# Shaping a minibinder for a UspA-like protein

The binder covers an exposed strand edge and a neighbouring hydrophobic patch, rimmed by positive charges, on the universal stress protein UspA-like protein from Nitrososphaera. Its third strand pairs with that edge, and its third helix lies across the patch. Every structure and outcome here is computed, and none is measured.

Target sequence: MVEISRFKKILTPVDGSKESLRAVDVAISIARKYDSWLTALYIVHIPFGENRSSYPRTMWYKEFADDVKEDTRKWFEEIQKKGKENKLEIEMKMTETIKSVPSEIVRFAEVDKTDLIVIGSRGRSGVKKLLLGSVASGVLTYAPCPVMVVR

Starting binder, 93 residues: SREELREAVEAAIRNPDDPEAQARLQAALEAMFGDDDDDDGDVSLSITNDGRIELSVDDDDEFEIQFKKRQVNLEDVADLFVDYVEDIHERRQ

Predicted complex (target, then binder):
């Protein structure tokens, strides 16, 4: 019987919020079930006009761990621990970009050929008390693949 | 009854305006989870015309799956949903 691979490349954008970390838990469960490659992506928006390249700069976690705030490093380390506890190697990456967060998520998914995005319904912004945060809404609108929104 | 739920989900996604497909989906959910009388753990699924799938399983476990019909394999989406619903049901045993 020919086994058909499904959901082989999963992307879970992260920002350290409880919603994003819950989305990571769901993404891990799915990745274990479908034997998927799982990427946790942290996006840092860089103000336009800093005389920098207009295209994004993506780094592996090991390249930026010492340069981020302690809180950011702690929740990345929590994600790494969750991966180890589930015998799953999680690709942890950061992208610096001048684009909006949802636009960069979509671009990364297109380039990386992501076939499932698992994303939290709300980010770190507590000021917006929406059922669905602006990042998740934008990703749902433009994503090149199915999007699972975790609440 | 996993297979019946999967087929009902596929039919509902394929034709979300069809009242028979919606009724079949609700019947399959009730058959699989119908011995749960507690409102706190009710499982509900709705599918909108734009292809959004919403699952509600008390306040802590909601998720949505959204896709464009020509970009997806409907069997894969249905299986993902069924797998998640079964996982929730197992945790509530």
């Amino acid at each position: 019987m020919v086994e058909i691979s499904r959901f082989k490349k999963i992307l879970t954008p992260v920002d350290g919020s409880k919603e994003s970390l819950r989305a990571v838990d769901v993404a891990i469960s799915i990745a274990r079930k479908y034997d998927s490659w799982l990427t946790a992506l942290y996006i840092v928006h860089i103000p336009f006009g800093e005389n920098r390249s207009s295209y994004p700069r993506t780094m592996w976690y090991k390249e930026f761990a010492d340069d981020v705030k302690e809180d950011t490093r702690k929740w990345f380390e929590e994600i790494q621990k969750k991966g180890k506890e589930n015998k799953l190697e999680i690709e942890m990456k950061m992208t610096e970009t001048i684009k909006s967060v949802p636009s960069e998520i979509v671009r990364f998914a297109e380039v990386d050929k992501t076939d499932l995005i698992v994303i939290g319904s709300r980010g770190r912004s507590g000021v917006k008390k929406l059922l669905l945060g602006s990042v998740a809404s934008g990703v749902l609108t433009y994503a090149p693949c199915p999007v699972m929104v975790v609440r | 009854s996993r297979e019946e739920l999967r087929e009902a989900v596929e039919a509902a996604i394929r034709n979300p305006d069809d009242p028979e497909a919606q009724a079949r989906l609700q019947a399959a959910l009730e058959a699989m989870f119908g011995d749960d009388d507690d409102d706190d753990g009710d499982v509900s699924l709705s599918i909108t015309n734009d292809g959004r799938i919403e699952l509600s399983v008390d306040d802590d476990d909601e998720f949505e799956i959204q896709f464009k019909k020509r970009q997806v394999n409907l069997e894969d989406v249905a299986d993902l949903f069924v797998d998640y619903v079964e996982d929730i049901h197992e945790r509530r045993q």

Each design is built from and compared with the reference, the best so far. Its swaps carry forward only if it becomes the new reference.

## F to W at position 67, D to L at position 79

Q: Binder F67 rests on target P146, and binder D79 forms a salt bridge with target R6. What do these swaps do?

A: The predicted effect is negative. No reliable pose emerges, so crowding by tryptophan and the missing charge are only possible causes.

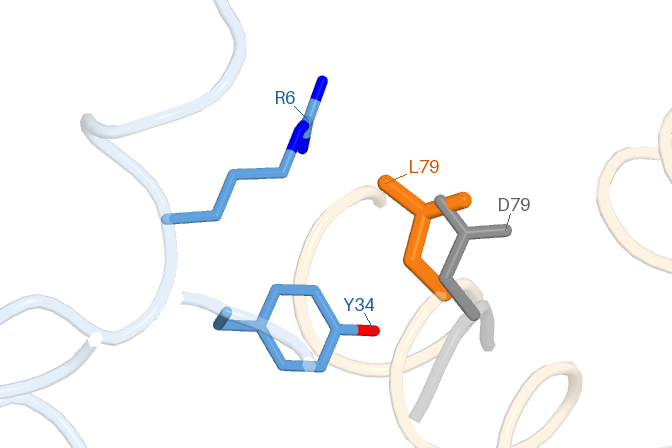
D to L at position 79 near target R6 and Y34, with the old side chain gray, the new orange and target residues blue. Only one of the repeated predictions is pictured each time, with dashes for its possible hydrogen bonds; the text counts only contacts that most of the models share.

## Q to V at position 66, V to Y at position 77

Q: Binder Q66 touches target L140 and pairs backbones with V147, while binder V77 grazes target F7 and P146. What follows?

A: The modelled interface deteriorates. The binder's placement is uncertain, and neither swap can be singled out.

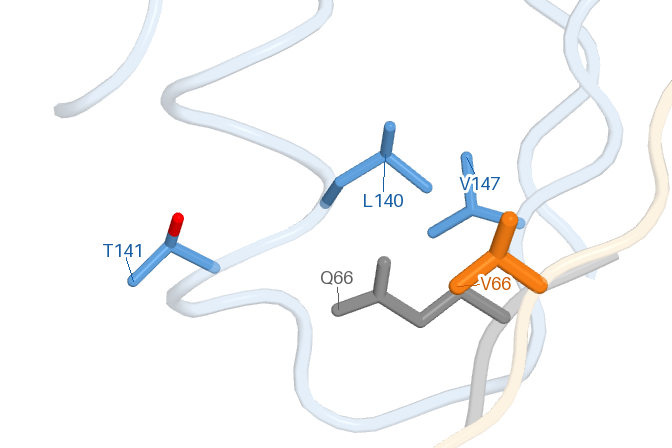
Q to V at position 66, with target L140, T141 and V147.

## E to A at position 64, I to A at position 65

Q: Binder E64 pairs with target V149 and salt-bridges R151, while binder I65 contacts target M148. How do alanines fare?

A: The predicted effect is negative. Binder A64 only brushes target V149, A65 has no steady partner, and Q66 loses its backbone bond. The longer side chains may help seat the strand.

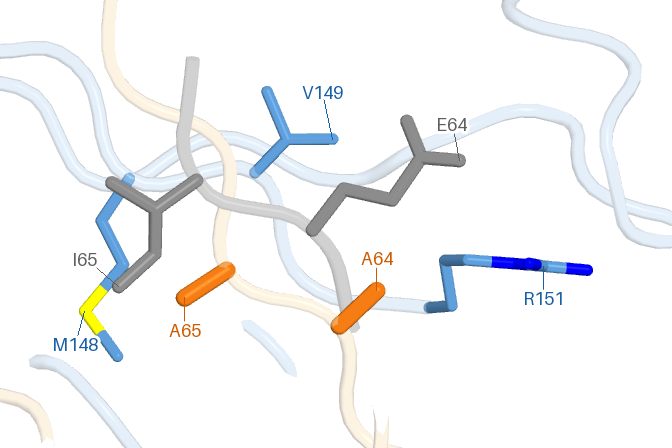
E to A at position 64 and I to A at position 65, old binder overlaid on the new pose, with target M148, V149 and R151.

## E to V at position 54, F to L at position 63

Q: Binder E54 has no lasting contact, and F63 leans on target M148. Does replacing them matter?

A: The predicted effect is neutral. Leucine keeps that contact, suggesting the ring is dispensable here.

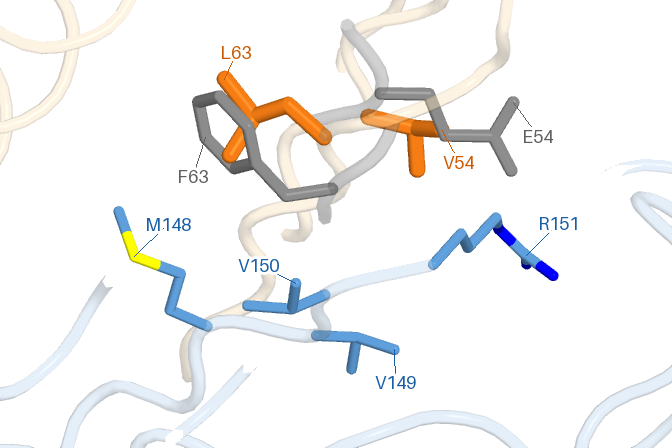
F to L at position 63 and E to V at position 54, with target M148 through R151.

## R to I at position 52, F to Y at position 67

Q: Binder R52 has no steady partner, while F67 sits on target P146. What happens?

A: The modelled interface deteriorates. Without a dependable pose the cause is unclear, though both designs enlarging binder F67 fall behind.

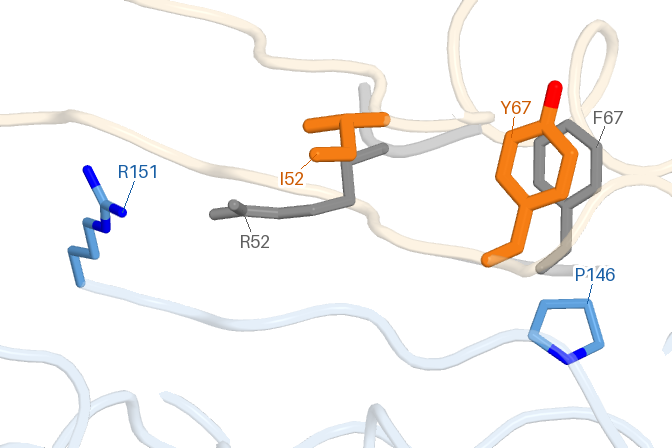
F to Y at position 67 and R to I at position 52, with target P146 and R151.

## R to S at position 52, L to M at position 80

Q: Binder R52 lacks a stable contact, whereas L80 nestles among target F7, I30 and L116. How does this pair do?

A: Its predicted effect is negative. The pose is unresolved. Branched leucine may fit the patch better than flexible methionine, but losing the arginine could also matter.

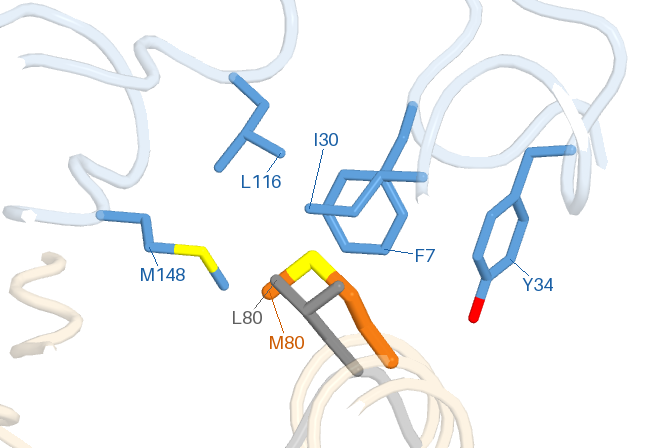
L to M at position 80, with target F7, I30 and L116.

## E to Y at position 64, I to S at position 65

Q: Binder E64 meets target V149 and R151, and binder I65 meets target M148. What about a ring and a small polar group?

A: The modelled interface deteriorates sharply. No trustworthy pose remains. Both designs removing binder I65 suffer, hinting that its packing matters, although both also alter position 64.

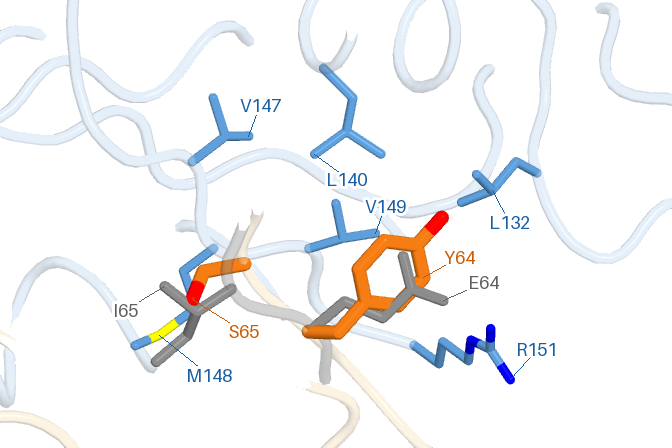
E to Y at position 64 and I to S at position 65, with target M148, V149 and R151.

## Q to H at position 71, D to Q at position 76

Q: Binder Q71 skims target A143 and P144, while binder D76 touches target F7 and salt-bridges R6. What changes?

A: The modelled interface holds level. Binder H71 hydrogen-bonds to the target backbone at A143, and binder Q76 does so at S5 and R6, perhaps offsetting the lost salt bridge.

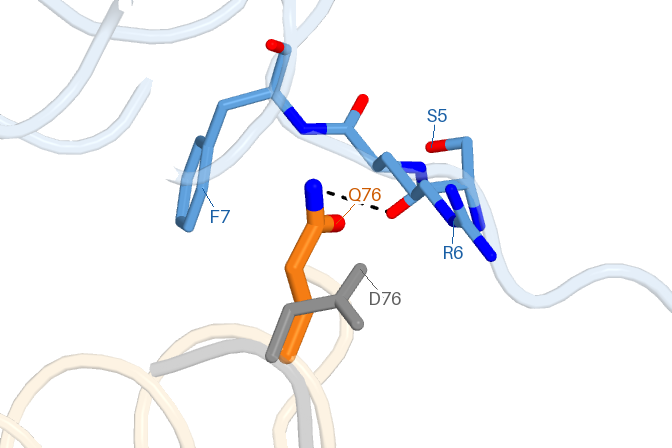
D to Q at position 76, with target S5, R6 and F7.

## F to L at position 63, D to I at position 76

Q: Binder F63 contacts target M148, and binder D76 pairs its charge with target R6. How do two aliphatic replacements fare?

A: The predicted effect is negative, with no settled pose. Since the leucine was tolerated earlier, suspicion falls on isoleucine, whose side chain cannot hydrogen-bond as aspartate and glutamine can.

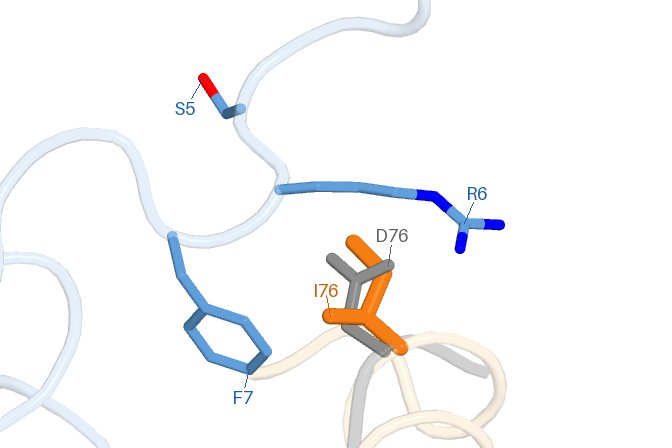
D to I at position 76, with target S5, R6 and F7.

## A to L at position 21, E to M at position 64

Q: Binder A21 makes no steady contact, while E64 lies on target V149 and salt-bridges R151. What does this trade bring?

A: The modelled interface improves greatly, and this design becomes the reference. Binder M64 keeps the backbone pairing and packs against target L132, L140 and V149. Covering these hydrophobic residues probably outweighs the salt bridge, though binder L21, still without a partner, may help indirectly.

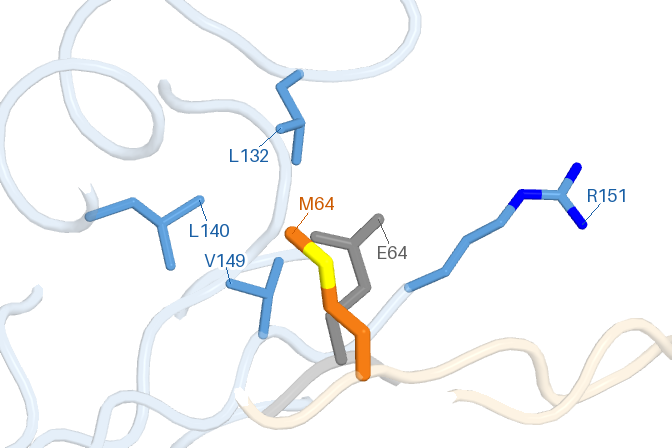
E to M at position 64, with target L132, L140, V149 and R151.

## D to E at position 50, Q to M at position 66

Q: Binder D50 grazes target T141, while binder Q66 touches target L140 and pairs with V147. What does another methionine do?

A: The predicted effect is strongly negative. Binder M66 reaches target L132, L140 and V149, but the pose shifts, its backbone bond disappears, and binder M64 loses target L132. The methionines may compete for one patch. Binder E50 has no lasting contact.

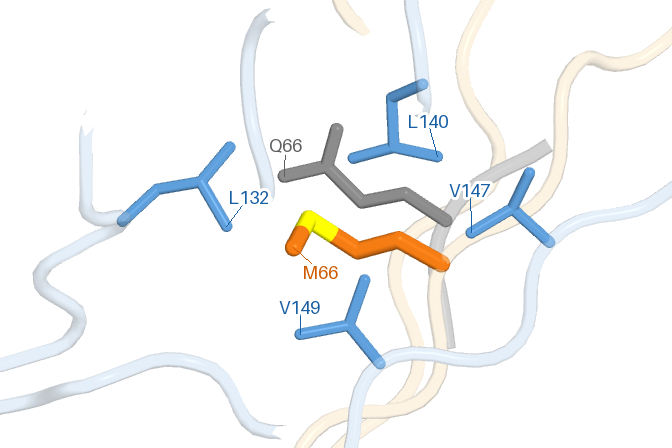
Q to M at position 66, old binder overlaid on the new pose, with target L132, L140, V147 and V149.

## Q to H at position 66, D to E at position 87

Q: Binder Q66 engages target L140 and V147, and binder D87 just reaches target K33. What if both change but stay polar?

A: The predicted effect is about neutral. Histidine preserves glutamine's contacts, and binder E87 bonds with target S29 and K33. Packing lost at binder M64 and I65 may cancel the gain.

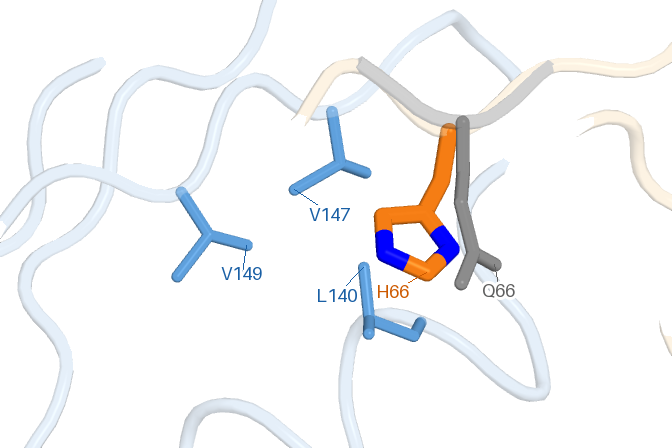
Q to H at position 66, with target L140, V147 and V149.

## D to P at position 40, D to E at position 60

Q: Binder D40 sits in a loop without steady target contact, and D60 brushes target R151. Any effect?

A: The modelled interface improves, giving a new reference. Neither position gains contacts, so the cause is unclear, although proline may stiffen the loop. Elsewhere, binder L80 gains target Y34 and M148, while binder F63 leaves M148.

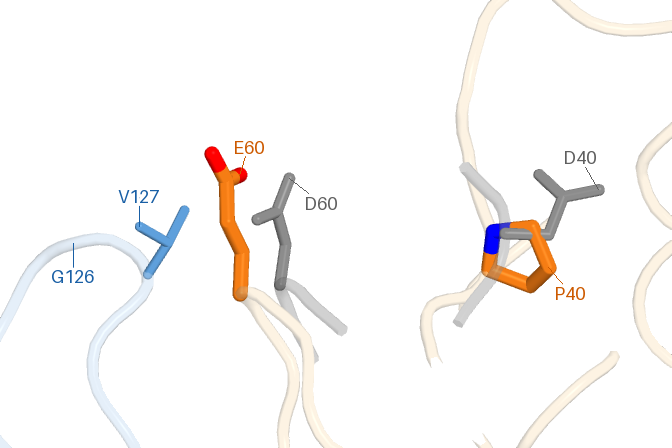
D to E at position 60 and D to P at position 40, with target G126 and V127.

## F to L at position 63, D to H at position 87

Q: Binder F63 now rests on target V150, while binder D87 hydrogen-bonds to target S29 and salt-bridges K33. What results?

A: The predicted effect is negative. Binder L63 contacts target M148, and binder H87 lies against target D25, V26 and S29. Losing aspartate's polar bonds is a plausible cost.

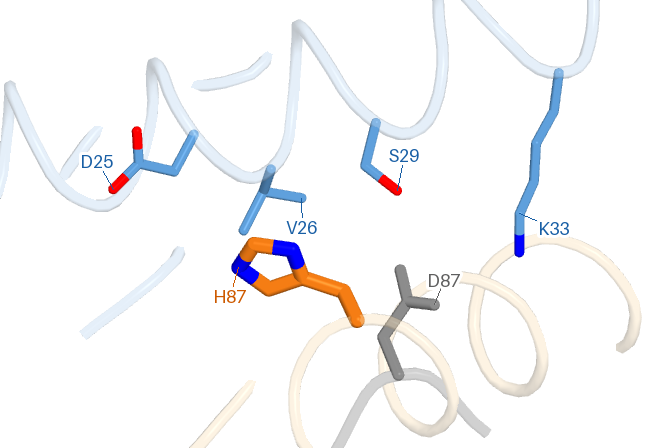
D to H at position 87, with target D25, V26, S29 and K33.

## M to E at position 64, D to N at position 87

Q: Binder M64 covers target L130, L132, L140 and V149, and binder D87 holds target S29 and K33. What does relocating the negative charge do?

A: The modelled interface deteriorates severely. The pose shifts, binder E64 trades hydrophobic packing for a salt bridge with target R151, and binder N87 merely skims target S29. This supports a hydrophobic residue at 64, though both swaps may contribute.

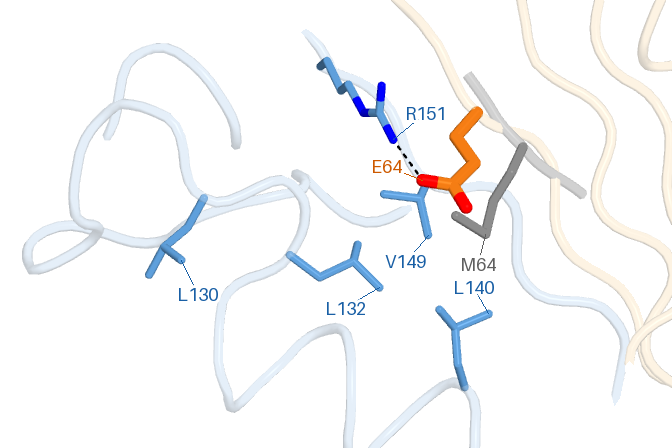
M to E at position 64, with target L130, L132, L140, V149 and R151.

## E to Q at position 62, Y to R at position 84

Q: Binder E62 contacts target K129 and L130 and salt-bridges R151. Binder Y84 hydrogen-bonds to target R22 and touches V26 and M148. How does a less negative binder fare?

A: The predicted effect is positive, and this design takes over as the reference. Binder Q62 bonds to the backbone of target K128 and stays paired with R151, while binder R84 retains tyrosine's packing. New contacts from binder E54, D59 and Q66 may help, even as M64 loses some.

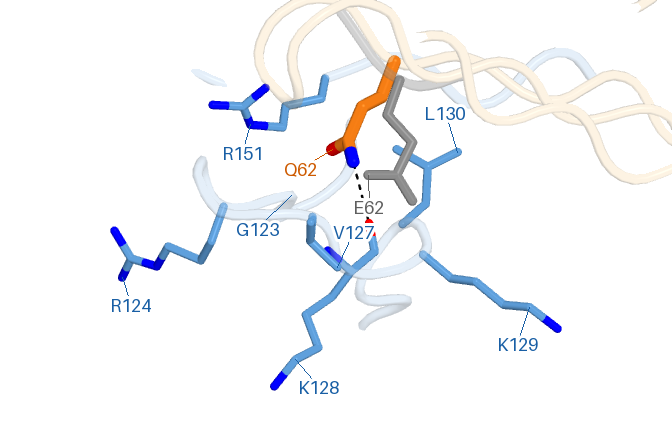
E to Q at position 62, with target K128, K129, L130 and R151.

## D to F at position 79, D to G at position 83

Q: Binder D79 salt-bridges target R6, and binder D83 packs and bonds with target K33 and Y34. What happens without these acids?

A: The modelled interface deteriorates. Binder F79 finds target Y34, but binder G83 keeps only a backbone bond to target K33. Lost polar contacts, or glycine loosening the helix, could be responsible.

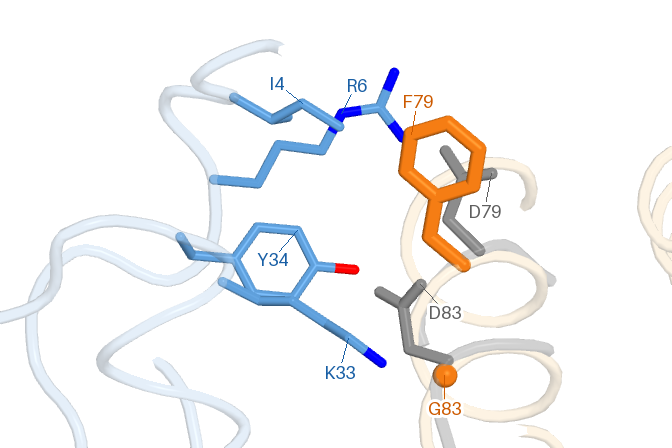
D to G at position 83 and D to F at position 79, with target R6, K33 and Y34.

## M to L at position 64, Q to A at position 71

Q: Binder M64 now touches target L140 and V149, and binder Q71 contacts target A143 through P146. How do shorter side chains do?

A: The modelled interface rates about the same, so the reference stays. Binder L64 packs against target L130 and V149, apparently a fair substitute, while binder A71 has no steady contact.

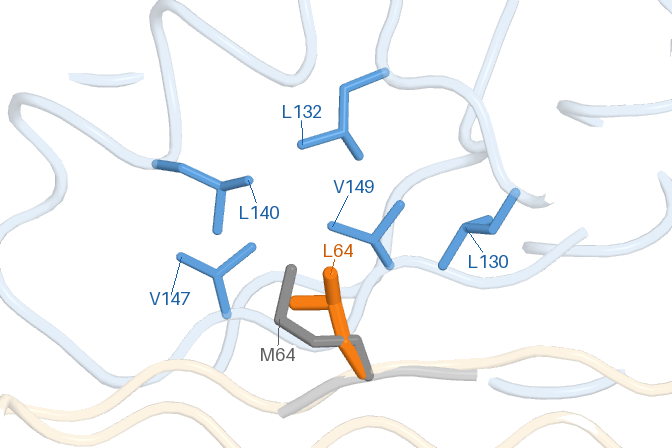
M to L at position 64, with target L130, L140 and V149.

## What this target wants

The best design, predicted to be far better than the start, carries L21, P40, E60, Q62, M64 and R84: SREELREAVEAAIRNPDDPELQARLQAALEAMFGDDDDDPGDVSLSITNDGRIELSVDDEDQFMIQFKKRQVNLEDVADLFVDRVEDIHERRQ

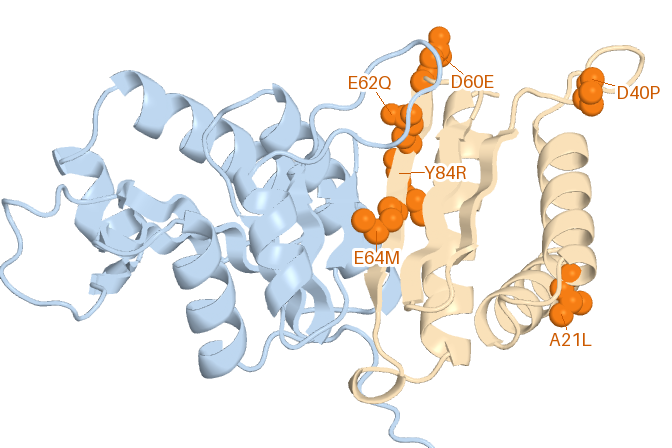
The final complex, with the target pale blue, the binder pale orange and side chains that differ from the start as orange spheres.

The predictions favor a strand whose positions 62, 64 and 66 pair backbones with target R151, V149 and V147. Binder position 64 suits methionine or leucine, facing the target's leucine cluster, while 62 suits glutamine and 66 glutamine or histidine. Binder I65 and F67 are best kept against target M148 and P146.

Along the helix, they favor binder L80 in the hydrophobic patch, a polar residue at 76, and acids at 79, 83 and 87 near target R6, K33 and Y34.

They disfavor trimming position 65, enlarging 67, adding a second methionine at 66 and stripping the helix of its polar contacts. Because swaps come in pairs, each single-position preference remains an inference.